# Design review: a nanobody against Bacillus anthracis ribosomal protein bS6

Target, small ribosomal subunit protein bS6: MRKYEIMYIIRPGVEEEAQKALVERFAGVLTNNGAEIINTKEWGKRRLAYEINDLREGFYMILNVNANAEAINEFDRLAKINEDILRHIVVKEEEK

Starting nanobody (VHH): QVQLQESGGGSVQPGGSLTLSCAASGYASYVILSGWFRQAPGKENEGVAAIWPHDGDTTYADSVKGRFTISRDNAKDTVYLRMNSLKPEDTAIYYCASLYLDLSRHELEEYWGQGTQVTVSS

Predicted structure:
């Protein structure tokens, strides 16, 4: 089990109810694979508005989790194929 | 805190080139997204180019495609904007901006530089 910081971005056109379902689904991917979610922060729509195209706007989610590789790999796999996830980043926190 | 400092601005003739730099300093931060914006006199601030350092993906405003290139040197924590074939319309104050994930506070933080003037005139 290692600590991870996960950030992912939901497409800005996703309606609120669908956004909530997506958030719950991806949290469930982690917990169903043995991860513990330590903290969840919703940063909402970020206006660092690179209006060049909408790919940089979106609903930013941050998860701080204790997880094994199985949970992280499954999150990564599902995030890559979901059309409503614009980007995700998984950062392994350094051990003391 | 992260601090962003632009440099490389100046005056050039039409058709000239400049390279802007945006050096980041600070502590305990993971860069998510970096970009360049500009504001011409009497106009709204507009995005010019952006880069996702994690995978190197870039985007550009239509007005600069093929002429400008954004890049990043991760070792120096510095973002560059190489501007070729400059036109009078490119005259503006150019700002860099970055979004960071602060791993110690578990927060996203947005930082802007002070701006550097680019002037393209005969």
């Amino acid at each position: 089990m290692r600590k991870y910081e996960i950030m992912y971005i939901i497409r800005p056109g996703v309606e609120e109810e669908a956004q909530k379902a997506l958030v719950e689904r991806f949290a469930g991917v982690l917990t169903n694979n043995g991860a513990e979610i330590i903290n969840t922060k919703e940063w909402g729509k970020r206006r660092l508005a690179y209006e060049i195209n909408d790919l940089r706007e979106g609903f930013y989610m941050i998860l701080n989790v204790n997880a094994n590789a199985e949970a992280i790999n499954e999150f990564d796999r599902l995030a890559k194929i979901n059309e409503d996830i614009l980007r995700h980043i998984v950062v392994k926190e350094e051990e003391k | 805190q992260v601090q962003l400092q632009e440099s490389g601005g100046g005056s050039v003739q039409p058709g000239g080139s400049l390279t802007l730099s945006c050096a980041a300093s600070g502590y305990a931060s993971y860069v998510i997204l970096s970009g360049w914006f500009r504001q011409a006199p009497g106009k709204e601030n507009e995005g010019v180019a952006a880069i996702w350092p994690h995978d190197g993906d870039t985007t550009y405003a239509d007005s600069v495609k093929g002429r400008f290139t954004i890049s990043r040197d991760n070792a120096k924590d510095t973002v560059y904007l190489r501007m070729n074939s400059l036109k009078p319309e490119d005259t503006a104050i150019y700002y860099c901006a970055s979004l960071y994930l602060d791993l110690s506070r578990h927060e996203l933080e947005e930082y802007w530089g002070q701006g550097t003037q680019v002037t393209v005139s005969s």

The site spans a β-sheet face and its adjoining loops. The target's strands present M7, I9, W43, Y60, I62, I89 and V91 among the charged E5, K41 and R87, while a loop carries L48, Y50, L55 and R56. The binder's CDR3 lies across target E5, W43 and I62, and its CDR1 and CDR2 face R56, R87 and I89. Numbering is sequential along each chain and follows no antibody scheme.

Every structure and outcome here is a computational prediction, not a measurement. Each mutant is made from, and compared with, the best design so far.

## S98R/L108Q

S98R/L108Q is predicted to be severely damaging. Binder L108 originally rests against target W43, Y60 and I62, while binder S98 only grazes target L48. The mutant cannot be placed reliably on the target. A polar glutamine may suit that hydrophobic patch poorly, but the bulky arginine could also be responsible.

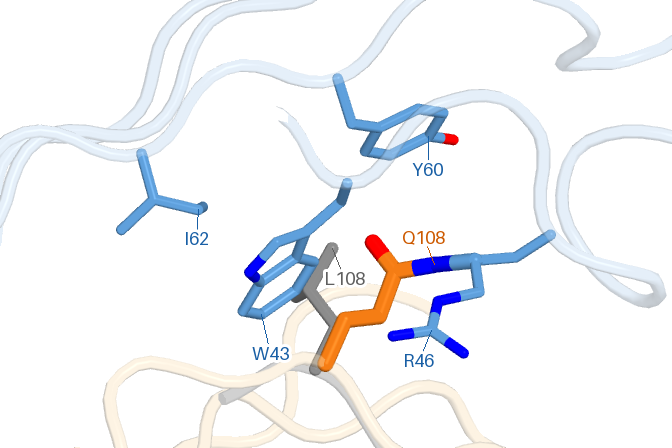
L108Q beside target W43, R46, Y60 and I62, with the old side chain gray, the new one orange and target residues blue. Dashes in these pictures mark polar contacts in a single prediction; only those that persist from model to model count as bonds in the text.

## L33D/D57E

L33D/D57E is expected to enhance affinity, and both substitutions are carried forward. Binder L33 simply leans on target R56. Aspartate keeps that contact, adds a salt bridge to it and hydrogen bonds to target Y50. Binder E57 retains the salt bridge to target R87 with less packing, and binder R105 loses a backbone hydrogen bond to target K41. Charge pairing at position 33 is a plausible source of the gain, though neither substitution is tested alone.

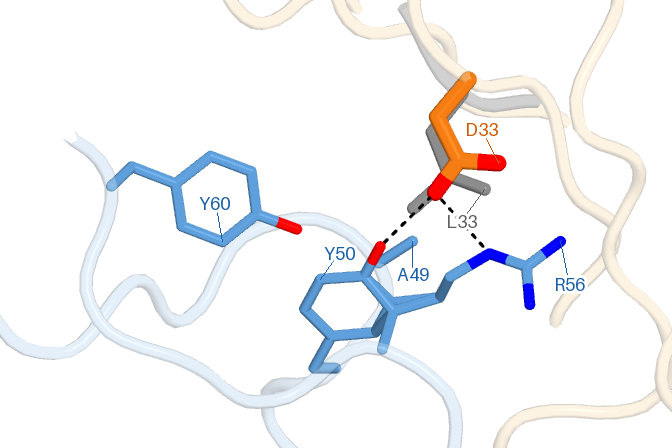
L33D with target A49, Y50, R56 and Y60.

## Y30K/L103N

Y30K/L103N is expected to reduce affinity sharply. Binder Y30 covers target I89 and V91, whereas lysine reaches only V91. Binder L103 sits against target E5 and V91, whereas asparagine just brushes E5. Both substitutions put a more polar group beside nonpolar strand residues, probably leaving them less well buried.

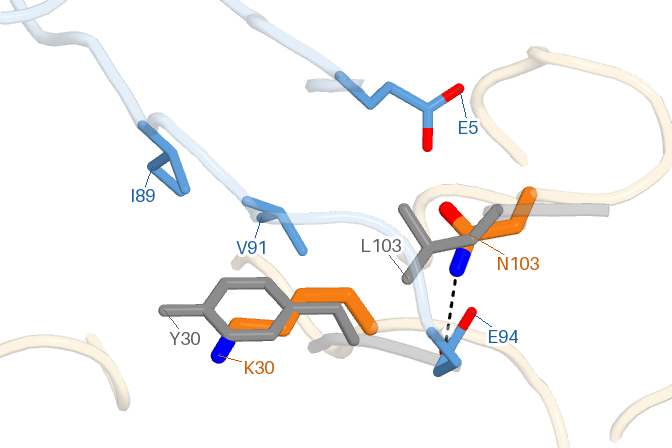
Y30K/L103N with target E5, I89, V91 and E94.

## D33L/L103T

D33L/L103T is predicted to be damaging. Leucine at binder position 33 contacts target L48 and R56 but gives up the salt bridge and the hydrogen bond to target Y50. The shorter binder T103 keeps target E5 and loses V91. Either loss could account for the decline.

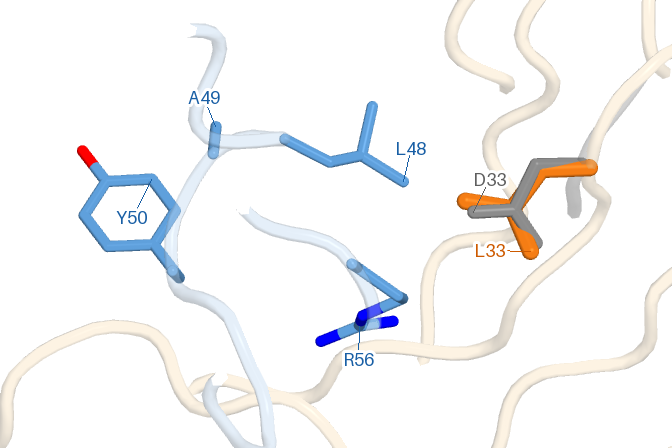
D33L with target L48, A49, Y50 and R56.

## Y30V/E110D

Y30V/E110D is predicted to be tolerated, but brings no gain and is not kept. Binder V30 holds target V91 and lets go of I89. Binder residue 110 only skims the target loop around L48 as either acid. The tyrosine's contact with I89 therefore appears dispensable, at least with a hydrophobic replacement.

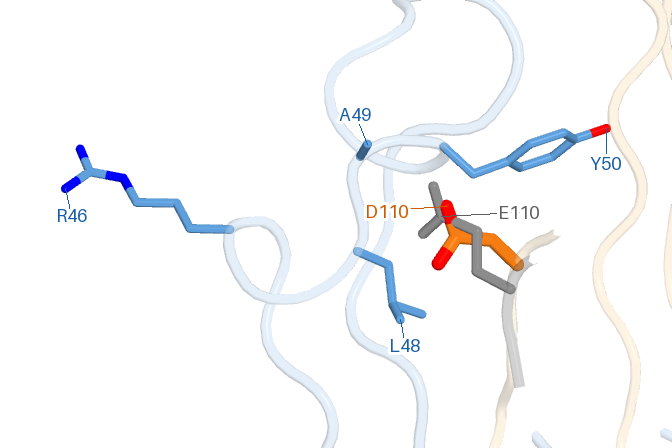
E110D with target R46, L48, A49 and Y50.

## I51L/L99V/L108A

I51L/L99V/L108A is expected to reduce affinity. Binder V99 keeps target L48 but exchanges Y60 for W43. Binder A108 stays on target W43 and gains a backbone hydrogen bond to it, yet no longer reaches Y60 or I62. Binder residue 51 remains marginal to the interface. Thinner coverage of the hydrophobic patch is a likely cause, since both shortened side chains leave target Y60.

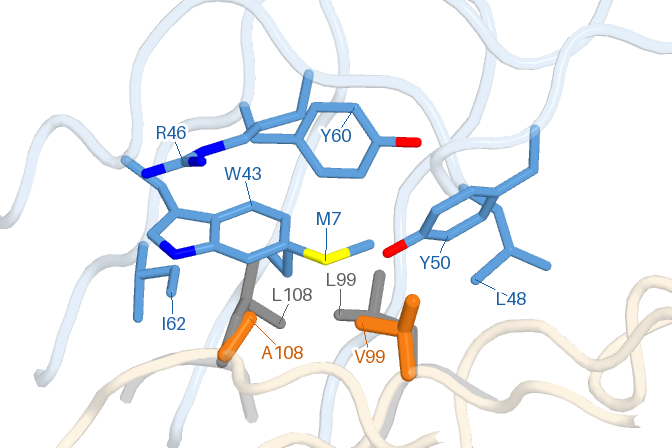
L99V/L108A with target W43, L48, Y60, I62 and their neighbors.

## L101G/L108V

L101G/L108V is expected to leave affinity about unchanged and is not adopted. Glycine removes binder L101's packing against target E5 and I62, and binder V108 makes only glancing contact with target W43, R46 and I62. Elsewhere, binder Y30 gains packing and a hydrogen bond with target E5, binder H106 stops packing there, and binder L103 reaches target E93. The new contacts may offset the losses.

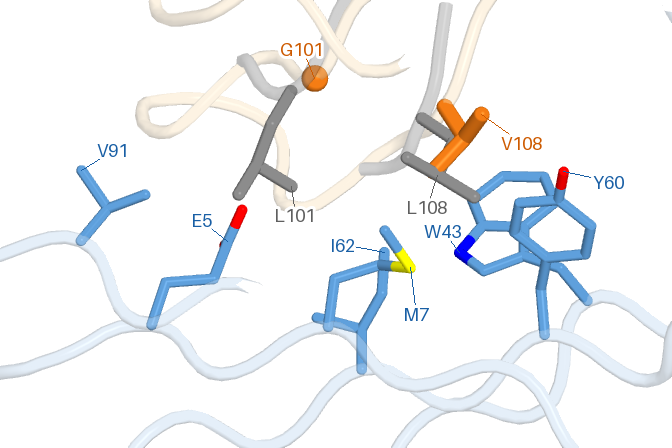
L101G/L108V with target E5, M7, W43, Y60, I62 and V91.

## T59I/L103Y/H106K

T59I/L103Y/H106K is predicted to be highly damaging. Beforehand, binder T59 touches target L55 and hydrogen bonds to R56, binder L103 lies on target E5 and V91, and binder H106 hydrogen bonds to target E5 while contacting N64. Isoleucine cannot supply threonine's hydroxyl, and tyrosine may crowd its site, but with no dependable model of the mutant complex these remain guesses.

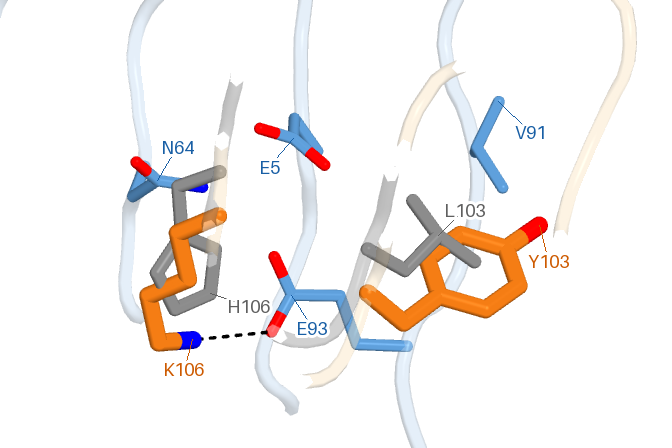
L103Y/H106K with target E5, N64, V91 and E93.

## I51H/D55N

I51H/D55N is expected to reduce affinity. Neutralizing binder D55 removes its salt bridge to target R87, and binder H51 loses isoleucine's faint contact with target R56. Binder W52 shifts from target R56 toward M7 and I89, while binder T59 loses its hydrogen bond to R56. The cost may come from a looser hold on both target arginines.

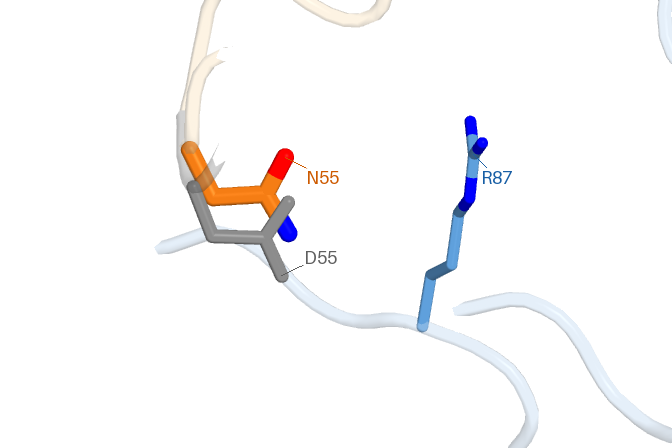
D55N with target R87.

## E57V/L99F/L103I

A large drop in affinity is expected for E57V/L99F/L103I. Binder V57 touches target R87 but cannot pair with its charge. Binder F99 keeps target Y60 and loses L48, and binder I103 keeps target V91 while trading E5 for E93. Target R56 also loses packing from binder W52 and the hydrogen bond from binder T59. The damage cannot be assigned to one substitution.

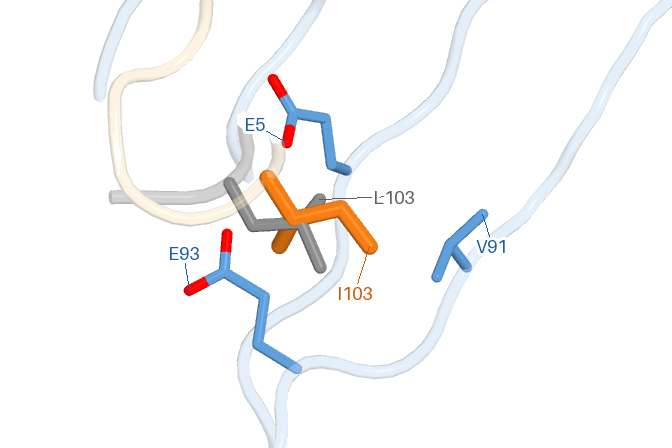
L103I with target E5, V91 and E93.

## L99E/L108F

L99E/L108F is predicted to be damaging. Binder E99 abandons target L48 and Y60 for a salt bridge with R46. Binder F108 keeps leucine's partners and adds target M7 and R46. Farther away, binder I32 leaves target I89 and binder T59 loses its hydrogen bond to target R56. The added contacts may not repay the cost of bringing a charge up to a hydrophobic patch.

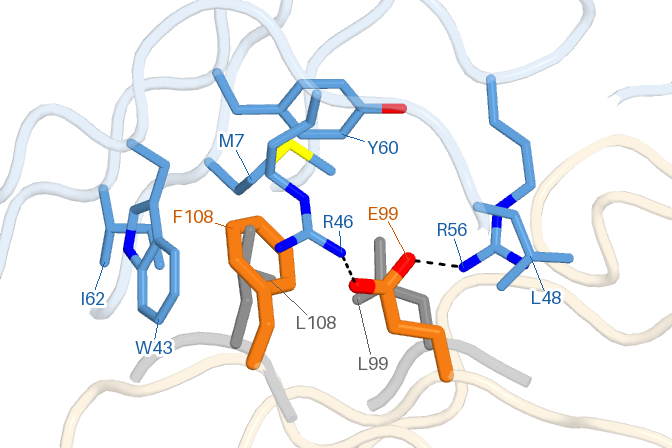
L99E/L108F with target M7, W43, R46, L48, Y60 and I62.

## Y30G/W52Q

Y30G/W52Q is expected to reduce affinity greatly. It removes two binder aromatics, Y30 from target I89 and V91, and W52 from target I9, R56 and R87. No trustworthy bound arrangement emerges. Because position 30 accepts valine, the tryptophan is the stronger suspect, although glycine could also loosen CDR1.

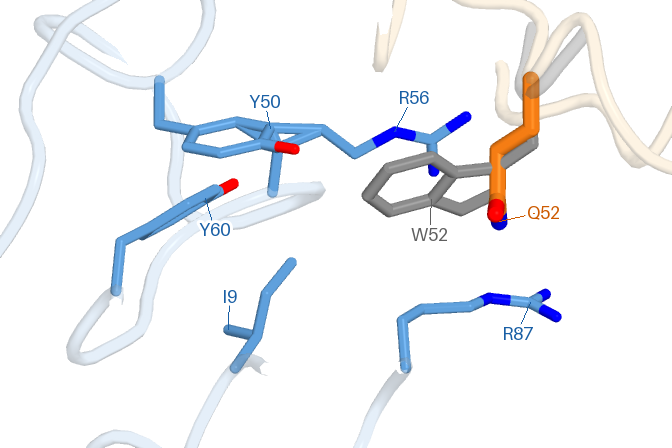
W52Q, laid onto the earlier design's pose, with target I9, Y50, R56, Y60 and R87.

## D33M/W52Q/T59M

D33M/W52Q/T59M is predicted to be severely damaging. The methionines cannot reproduce the polar bonds from binder D33 and T59 to target R56, and glutamine lacks the broad ring of binder W52. The mutant's position on the target is too uncertain to read new contacts. The result again suggests a need for W52, without isolating it.

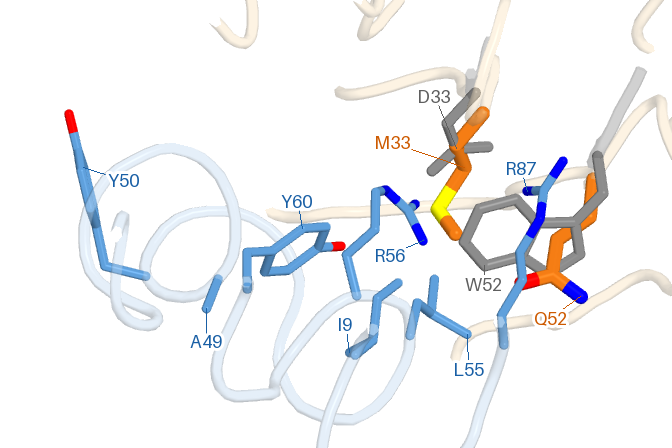
D33M/W52Q with target I9, Y50, R56, R87 and their neighbors.

## L99E/E107D

Affinity is expected to fall with L99E/E107D. Binder E99 pairs with target R46 and retains L48, but leaves Y60. Binder D107 preserves the salt bridge to target K41 and the packing on W43, adding a hydrogen bond to the latter. Binder I32 slips off target I89, and binder W52 and T59 lose interactions with target R56. Both mutants carrying L99E show similar distant losses, hinting that the glutamate shifts the binder.

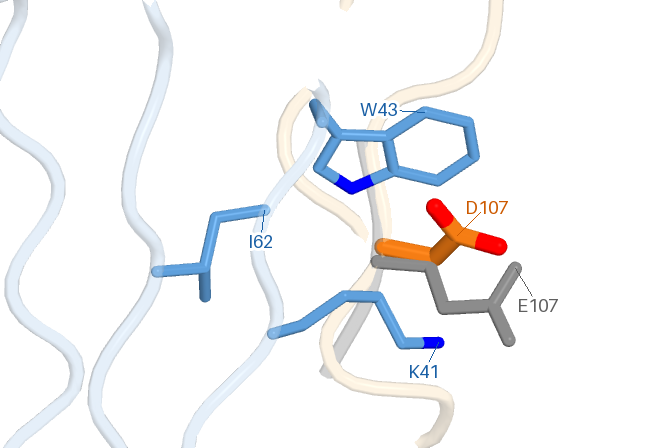
E107D with target K41, W43 and I62.

## A50N/S98R/L108I

A50N/S98R/L108I is predicted to be damaging. The local contacts do not explain why: binder N50 still meets target R56, binder I108 keeps target W43, Y60 and I62, and binder residue 98 has no lasting partner before or after. The effect may be indirect, as binder I32 and F37 lose packing on target I89 and A49 respectively, and binder D55 loses its salt bridge to target R87.

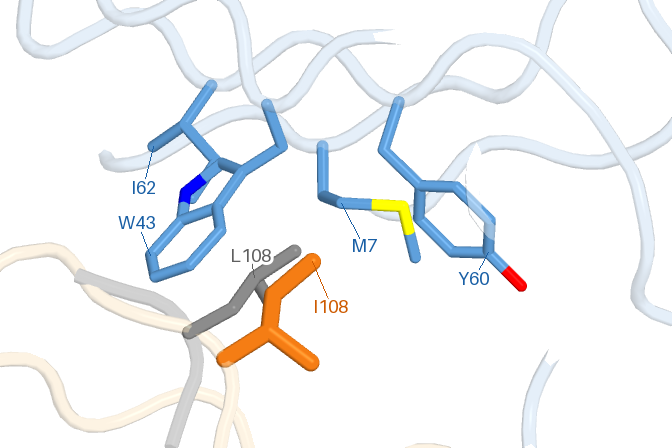
L108I with target M7, W43, Y60 and I62.

## S98D/L101N/E110D

S98D/L101N/E110D is expected to reduce affinity. Binder N101 replaces packing on target E5 and I62 with a hydrogen bond to E5. Binder D110 gains a salt bridge to target R46, while binder D98 finds no partner. Binder Y30, L103 and H106 lose packing on target I89, V91 and E5 respectively. The new polar bonds apparently do not make up for a looser fit on the sheet.

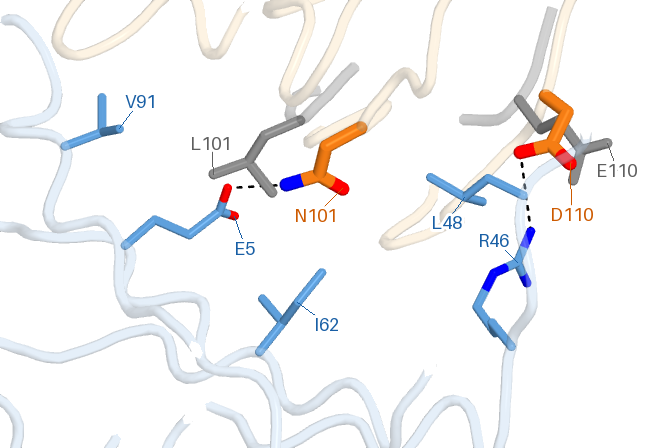
L101N/E110D with target E5, R46, L48, I62 and V91.

## G35L/A50W/H54A

G35L/A50W/H54A is predicted to be advantageous and becomes the best design so far. Binder L35 reaches target Y50, where glycine offers no contact, and binder framework residue N45 gains packing and a hydrogen bond with the same tyrosine. Binder W50 spreads across target L55, R56 and R87, whereas alanine meets only R56. Binder A54 merely brushes target I89, replacing a histidine with no stable contact. The two larger side chains probably fill unused space, outweighing the packing that binder D33 and W52 lose on target R56.

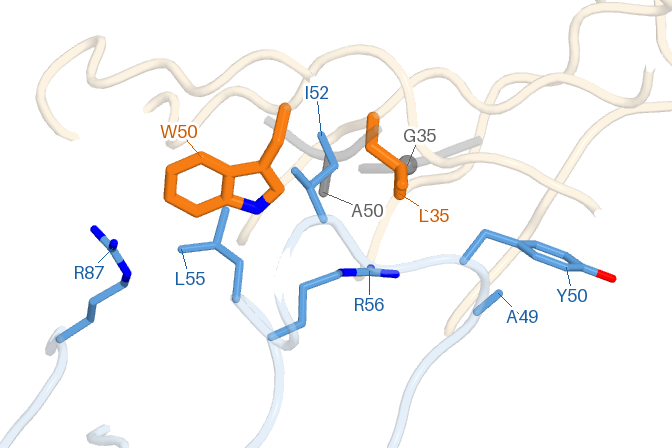
G35L/A50W with target A49, Y50, I52, L55, R56 and R87.

## L35G/W50A

L35G/W50A is expected to reduce affinity sharply. Binder G35 scarcely reaches target Y50, and binder A50 only grazes target I52 and R56. Binder N45 loses its hold on target Y50, and binder E110 loses a salt bridge to target R56. Since A54 remains, this reversal ties the preceding gain to L35 and W50 as a pair, without separating the two.

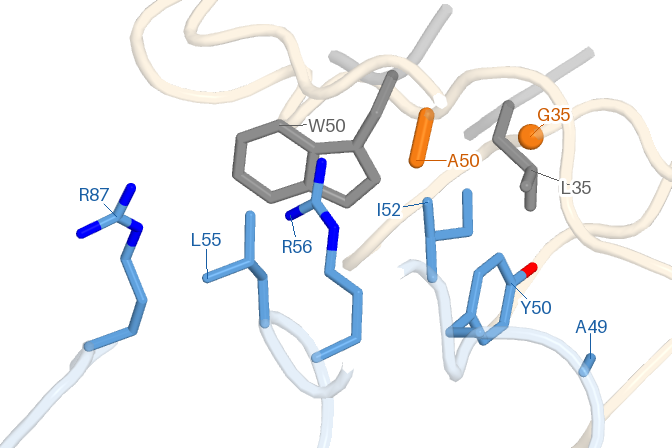
L35G/W50A with target A49, Y50, I52, L55, R56 and R87.

## The resulting design: L33D/G35L/A50W/H54A/D57E

The best design overall carries L33D/G35L/A50W/H54A/D57E. It is predicted to bind far better than the starting nanobody, with moderate confidence in the modelled interface.

Final sequence: QVQLQESGGGSVQPGGSLTLSCAASGYASYVIDSLWFRQAPGKENEGVAWIWPADGETTYADSVKGRFTISRDNAKDTVYLRMNSLKPEDTAIYYCASLYLDLSRHELEEYWGQGTQVTVSS

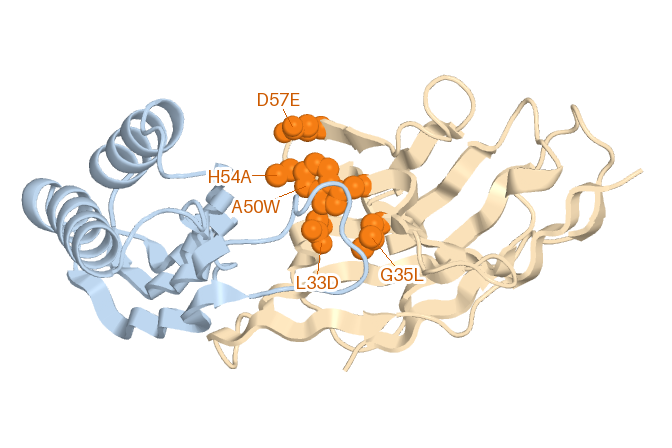
The whole final complex, with the target pale blue, the binder pale orange and side chains that differ from the start as orange spheres.

## What bS6 wants from a binder

Around the target's Y50, L55, R56 and R87, the predictions favor bulky side chains accompanied by acids. Binder L35 and W50 have the most direct support, with framework F37 and N45 also meeting target Y50. Binder D33 and E57 pair with target R56 and R87 respectively. Binder W52 is worth keeping, as both mutants lacking it fare very poorly.

On the sheet, the predictions favor leucine at binder positions 99, against target L48, and 103, against target E5 and V91. Every mutant replacing either is predicted to bind less well, though each carries other substitutions. Binder I32 and L108 add hydrophobic cover, while H106 and E107 supply polar bonds to target E5 and K41. There is some latitude at binder positions 30, 101, 108 and 110, where Y30V/E110D and L101G/L108V are tolerated.

The predictions argue against shrinking binder positions 35 and 50 together, removing acids that face the target's arginines, and exchanging hydrophobic side chains on the sheet for polar ones, even when the exchange creates a hydrogen bond or salt bridge.